Biochemist: What surface of the target does this binder cover?

Structural biologist: A face of strands and adjoining loops, rich in aromatic residues and lysines, on a membrane-binding protein from Flavobacteriia. The structures are computed, so every binding effect is a prediction rather than a measurement.

Biochemist: The target sequence, possibly a single domain, is: MKALMTICGLLFLSFGFAQEVKPTAEEIAPDTYRVKYYHDNGKVMHEGNYVDGKSNGLWKSYDENGGLIAEGSFKDGKKAGLWNFYKGNEVSSVSYEDNTIAEVKKFYTNNLAVK

The starting helical minibinder, 75 residues long, is: SVDAMVKAAKEGSEAFNKWLQDNLSPGQQMKLMSVVVFYMETGNEEEILKEIREASWMEPDMKKMALEFIKKLRQ

Computed backbone of the complex, before any changes:
Amino acid sequence: MKALMTICGLLFLSFGFAQEVKPTAEEIAPDTYRVKYYHDNGKVMHEGNYVDGKSNGLWKSYDENGGLIAEGSFKDGKKAGLWNFYKGNEVSSVSYEDNTIAEVKKFYTNNLAVK
Amino acid sequence: SVDAMVKAAKEGSEAFNKWLQDNLSPGQQMKLMSVVVFYMETGNEEEILKEIREASWMEPDMKKMALEFIKKLRQ
Repeated sequence: MKALMTICGLLFLSFGFAQEVKPTAEEIAPDTYRVKYYHDNGKVMHEGNYVDGKSNGLWKSYDENGGLIAEGSFKDGKKAGLWNFYKGNEVSSVSYEDNTIAEVKKFYTNNLAVK
Repeated sequence: SVDAMVKAAKEGSEAFNKWLQDNLSPGQQMKLMSVVVFYMETGNEEEILKEIREASWMEPDMKKMALEFIKKLRQ
């Protein structure tokens, strides 16, 4: 299936046939859209902004119970800054520089706030 | 395709991230990267495959792609 390489097949998940709750997009400023994707249960799955058609600013992803699983920023469609990935009490922090991973660190919350 | 994603990953983080950028939504990238980052830290393929299979927060099509990616990355 050569179509497996196409962006359309993979992007099908974002507004695809199988989704029961359609994504929303709201223009919040000129050429700036706030977008939310939803789990089948109606809770937010991903949220963030597009500016001039490219992901920009803070994006977050959540599990079906509303638990944060990942957060990080985009700049002109490229990953930038500090990204955090959550699993239980573990936090994996990835530092991006120009869409390239510069550093990866692991932390444990262990009932302490990560700041 | 997954084969193209594997090739990009083996070329380095810049190529991998560009492939993700070109082929996945921001949210999909975040979910896949959570798996990839965890795999990089543990190195235990069986544990990561189990995590993917059990991830209620990941869509079925995304799970299939992630499972295939992890399995092929070792080849």

How would you describe the impact of the first round's binder swaps, K31M and W57D?

Structural biologist: Negligible, by prediction. Met31 keeps target Met45 and His46 and adds Ile69, while loop residue Asp57 loses tryptophan's packing against target Asp63 and Ile69. These effects may cancel. The start remains our template, the design each round builds on.

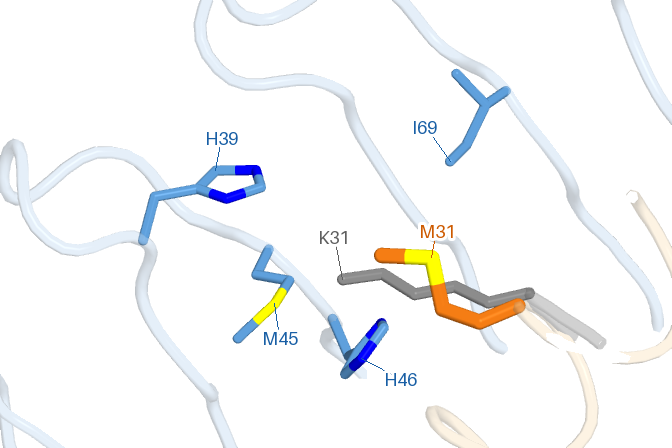
K31M, with the old side chain gray, the new one orange, and target Met45, His46 and Ile69 blue. Throughout, dashed lines are the polar contacts of just the one model drawn; a bond that most other predictions lack is treated as absent in the text.

Biochemist: Suppose V37F and F38L are present. Is it a poorer binder?

Structural biologist: Yes, it is predicted to be. Both swaps alter helix 3, where Val37 meets target Phe85 and Val94, and Phe38 meets target Lys87. The variant cannot be placed reliably, so its contacts are unknown.

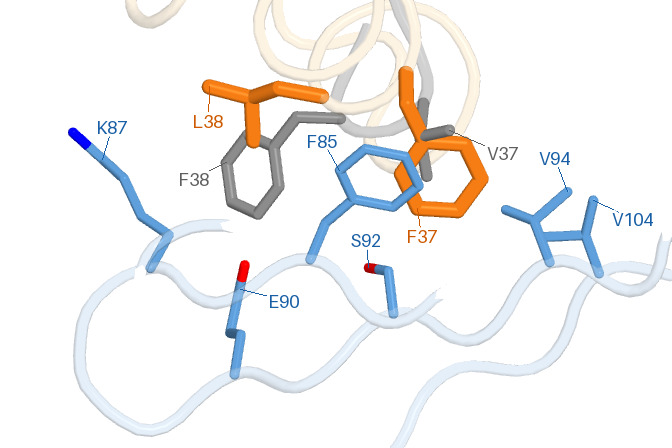
V37F and F38L near target Phe85, Lys87 and Val94.

Biochemist: Is S13V with V37A and S56A an upgrade?

Structural biologist: No, a predicted downgrade. In the template, Ser13 rests against target Ile101 and Ser56 grazes target Glu64. Shrinking binder Val37 might cost packing, but no dependable structure shows this.

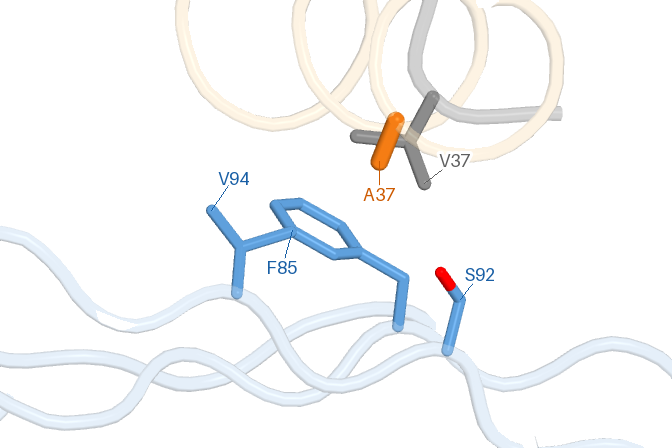
V37A near target Phe85, Ser92 and Val94.

Biochemist: If I introduce P26M, Q28F and E41N, does binding go down?

Structural biologist: Yes, predicted binding drops, and the placement becomes uncertain. Binder Gln28 is peripheral, but Pro26 nestles against target Tyr50, Trp59 and Phe74, and Glu41 hydrogen-bonds to target Ser92. Replacing either could matter.

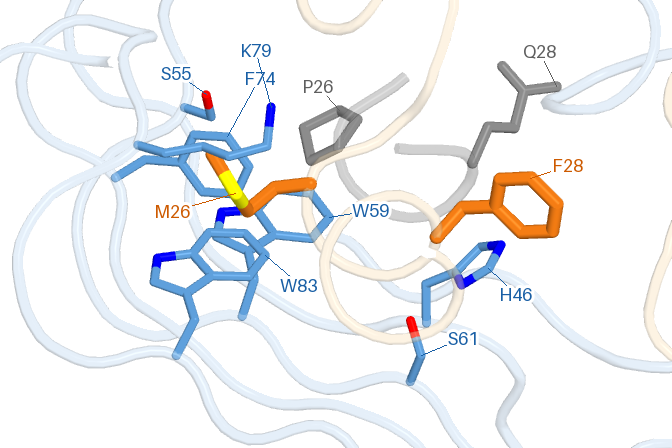
P26M and Q28F, laid onto the earlier pose, near target His46, Trp59 and Phe74.

Biochemist: What impact do E14D, F38R and W57F have?

Structural biologist: Negative, the models suggest, with no trustworthy pose. Binder Glu14 hardly reaches the target, whereas Phe38 and Trp57 both pack against it. Arg38 might repel target Lys87, though that is only inference.

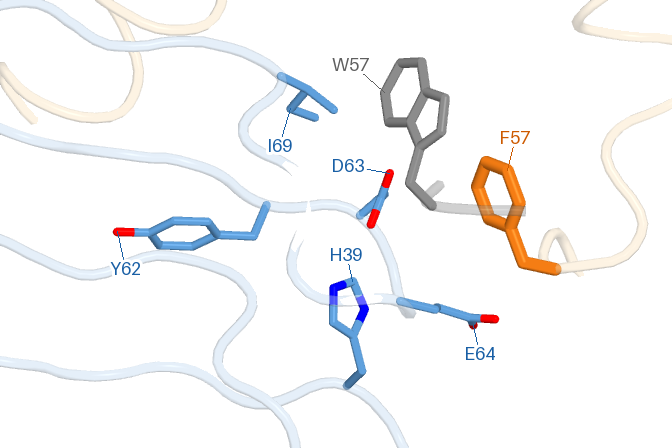
W57F, laid onto the earlier pose, near target Asp63 and Ile69.

Biochemist: Would Q28Y and D61V make a poorer binder?

Structural biologist: Yes, a poorer one is expected. Binder Gln28 only brushes the target, and Asp61, in helix 5, makes no lasting contact. With the variant's placement unresolved, contacts don't explain it.

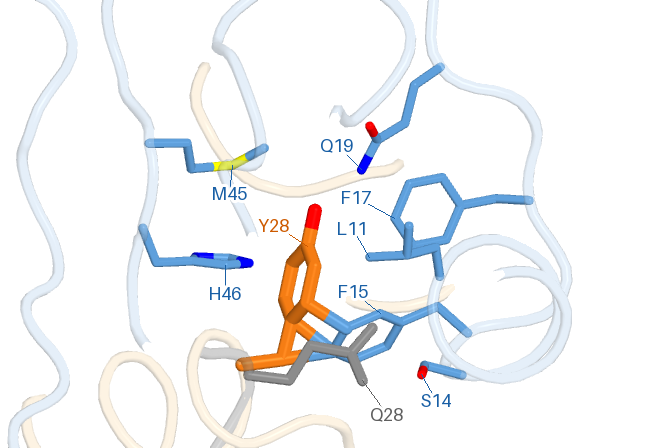
Q28Y near target Leu11, Ser14 and His46.

Biochemist: Is L20Q with W57Y an upgrade?

Structural biologist: Yes, a large predicted upgrade, and it becomes the template. In helix 2, Leu20 only skims target Lys79, whereas Gln20 hydrogen-bonds to it. Tyr57 keeps tryptophan's packing against target Ile69, though here not Asp63. An amide suits a lysine's charged tip better than leucine does, which may contribute, but neither swap is tested alone.

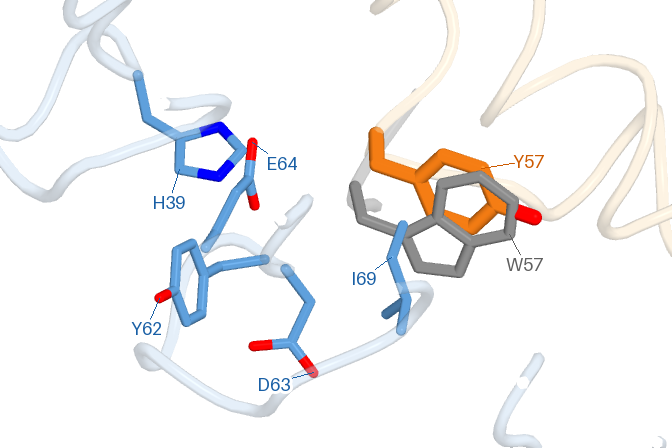
W57Y near target Asp63, Glu64 and Ile69.

Biochemist: If I add K31I and K63R, does binding go down?

Structural biologist: No, predicted binding goes up, and both carry forward. Ile31, in helix 3, keeps target His46 and trades Met45 for Ile69, plausibly a good match for its nonpolar side chain. Binder position 63 has no stable target contact either way.

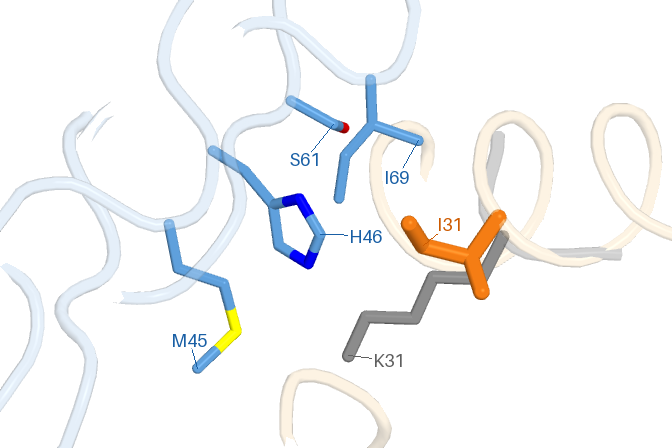
K31I near target Met45, His46 and Ile69.

Biochemist: How would you describe the effect of G27Q, S34I and F38V?

Structural biologist: Negative, by prediction, despite new contacts. Gln27 hydrogen-bonds to target Tyr37, and Ile34 adds target Ile69 and Ala70. However, Val38 gives up packing against target Phe85 and Lys87, and binder Ile31, Ser56 and Tyr57 each lose an interaction. The added bulk may unsettle its neighbours.

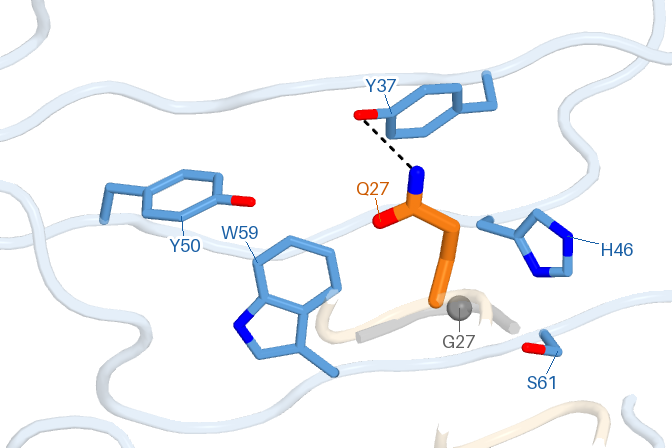
G27Q near target Tyr37, His46 and Trp59.

Biochemist: Suppose N17A and S34V are present. Is binding poorer?

Structural biologist: No, it is modelled as about the same, so the template stays. Ala17 loses asparagine's hydrogen bonds to target Lys79 and the Asn99 backbone, while Val34 still meets target Phe85. Those bonds may be dispensable, or valine may compensate.

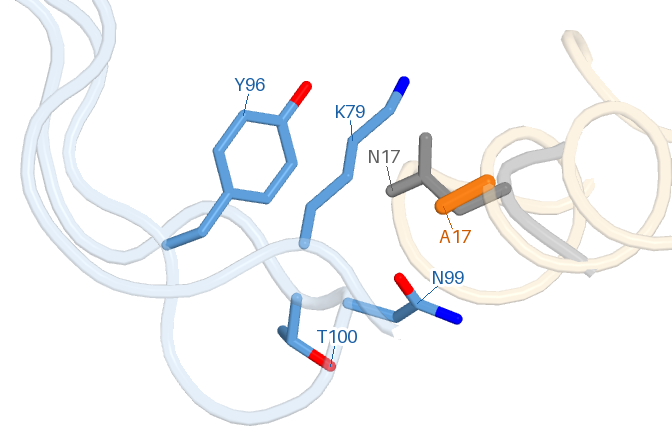
N17A near target Lys79 and Asn99.

Biochemist: Are N17D, Q20L and Q29E an upgrade?

Structural biologist: More of a predicted sidegrade, and they aren't kept. Asp17 and Glu29 turn hydrogen bonds with target Lys79 into salt bridges, while Leu20 forfeits its bond. The gains and losses may balance.

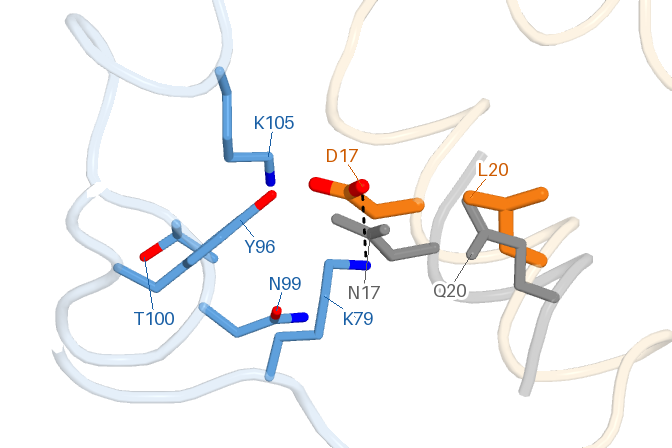
N17D and Q20L near target Lys79, Tyr96 and Asn99.

Biochemist: With K18Q, T42S and Y57E, does binding fall?

Structural biologist: Yes, it is computed to fall. Binder positions 18 and 42 have little or no target contact either way. Glu57 keeps target Ile69 but loses Asp63, perhaps because like charges repel, although the earlier round containing Asp57 comes out level.

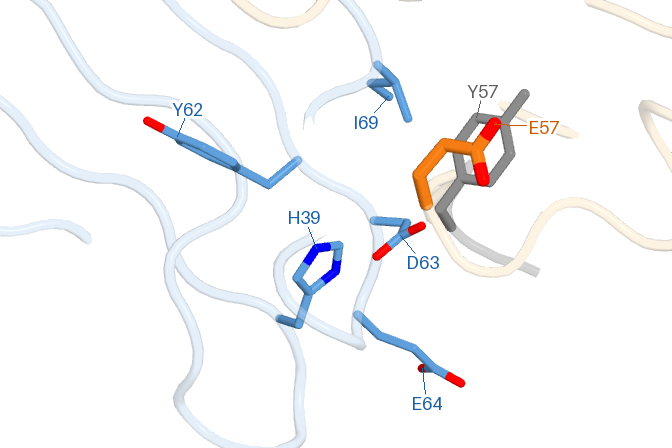
Y57E near target Asp63, Glu64 and Ile69.

Biochemist: What is the impact of Q20D and M33F?

Structural biologist: Negative, according to the predictions. Asp20 forms a salt bridge with target Lys79, and Phe33 reaches beyond target Phe85 to residues including Trp83, Val94 and Tyr96. Binder Gln29 loses its hydrogen bond to that lysine, but the contacts don't clearly explain the decline.

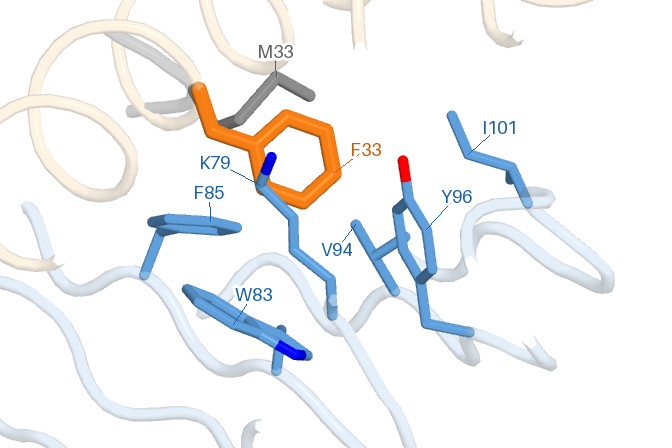
M33F near target Lys79, Trp83, Phe85 and Tyr96.

Biochemist: Would S13N and Y57F leave a poorer binder?

Structural biologist: No, one predicted to be about as good, and the template stands. Asn13 loosens the contact with target Ile101, while Phe57 meets target Asp63 and Ile69 as tyrosine does. The hydroxyl therefore seems unnecessary.

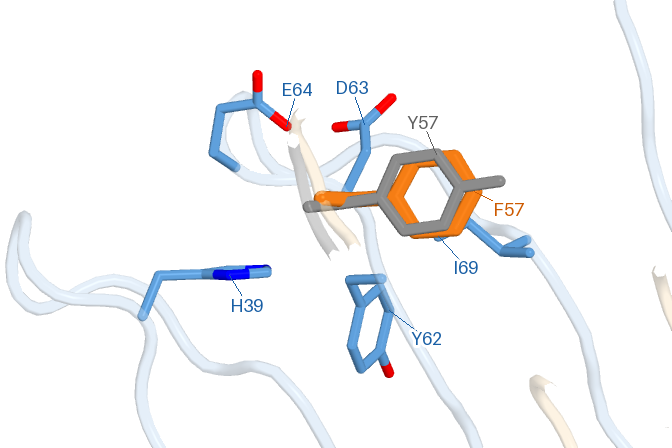
Y57F near target Asp63 and Ile69.

Biochemist: Is M30W with S56K an upgrade?

Structural biologist: No, a large predicted downgrade, with no reliable placement. Binder Met30 lies among target Trp59, Lys60, Ala70, Glu71 and Trp83, where a rigid tryptophan may not fit. Binder Ser56 hydrogen-bonds to target Glu64, so its replacement could also contribute.

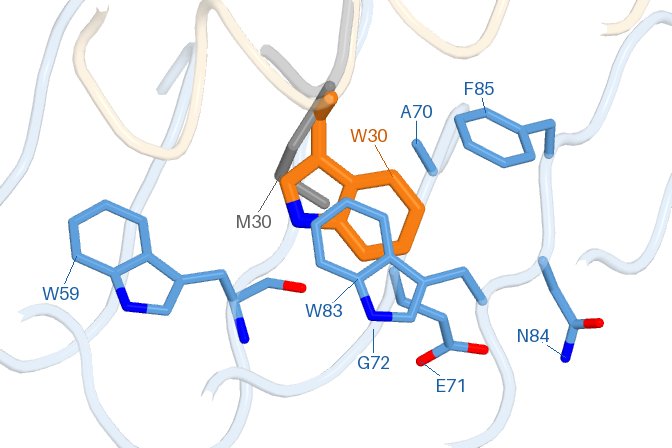
M30W near target Trp59, Ala70 and Trp83.

Biochemist: If I introduce S25E, does binding go down?

Structural biologist: No, it is predicted to rise, and the swap joins the template. Loop residue Ser25 has no consistent partner, whereas the longer glutamate packs against and hydrogen-bonds to target Ser14 and Tyr37. As the only swap, it earns the credit.

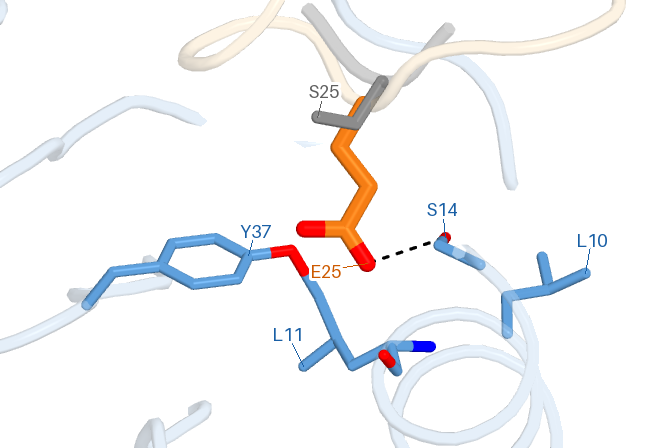
S25E near target Ser14 and Tyr37.

Biochemist: How would you describe the impact of N17E, S34K and F38G?

Structural biologist: Positive, by prediction, and all are kept. Glu17 replaces a hydrogen bond to target Lys79 with a salt bridge. Lys34 retains target Phe85 and adds a hydrogen bond to the Tyr86 backbone. Gly38 abandons target Lys87, while binder Val37 gains target Val94. The new interactions may outweigh the lost packing, but their shares can't be separated.

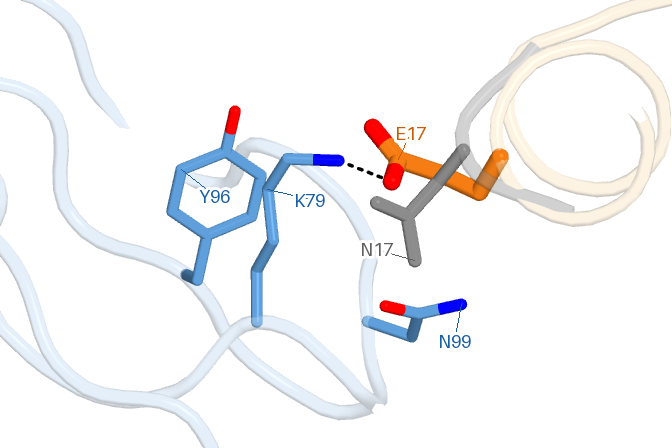
N17E near target Lys79, Tyr96 and Asn99.

Biochemist: Which design is best overall?

Structural biologist: That one, with a confidently modelled interface and far better predicted binding than the start. It carries N17E, L20Q, S25E, K31I, S34K, F38G, W57Y and K63R: SVDAMVKAAKEGSEAFEKWQQDNLEPGQQMILMKVVVGYMETGNEEEILKEIREASYMEPDMRKMALEFIKKLRQ

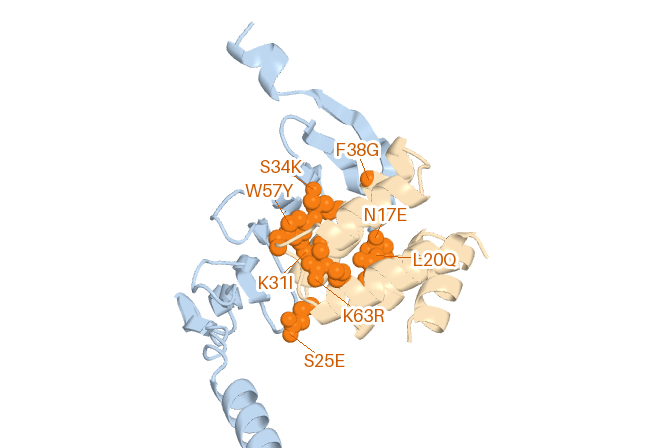
The final complex, with the target pale blue, the binder pale orange and the changed side chains as orange spheres.

Biochemist: So what does this target want from a binder?

Structural biologist: The predictions favor moderately sized nonpolar side chains along helix 3: Pro26 and Met30 around target Trp59, Ile31 against target Ile69, and Met33 and Val37 against target Phe85. Tyrosine or phenylalanine suits binder position 57.

Around that core they favor polar partners: Glu17, Gln20 and Gln29 for target Lys79, Glu25 for target Tyr37, Lys34 for the target's Tyr86 backbone, and Glu41, Glu51 and Ser56 for target Ser92, Lys87 and Glu64, respectively.

They lean against bulky aromatics at binder positions 28, 30, 33 and 37, and against glutamate at 57, though each warning rests on combined swaps. Extra contacts alone don't ensure better predicted binding, particularly when existing ones are lost.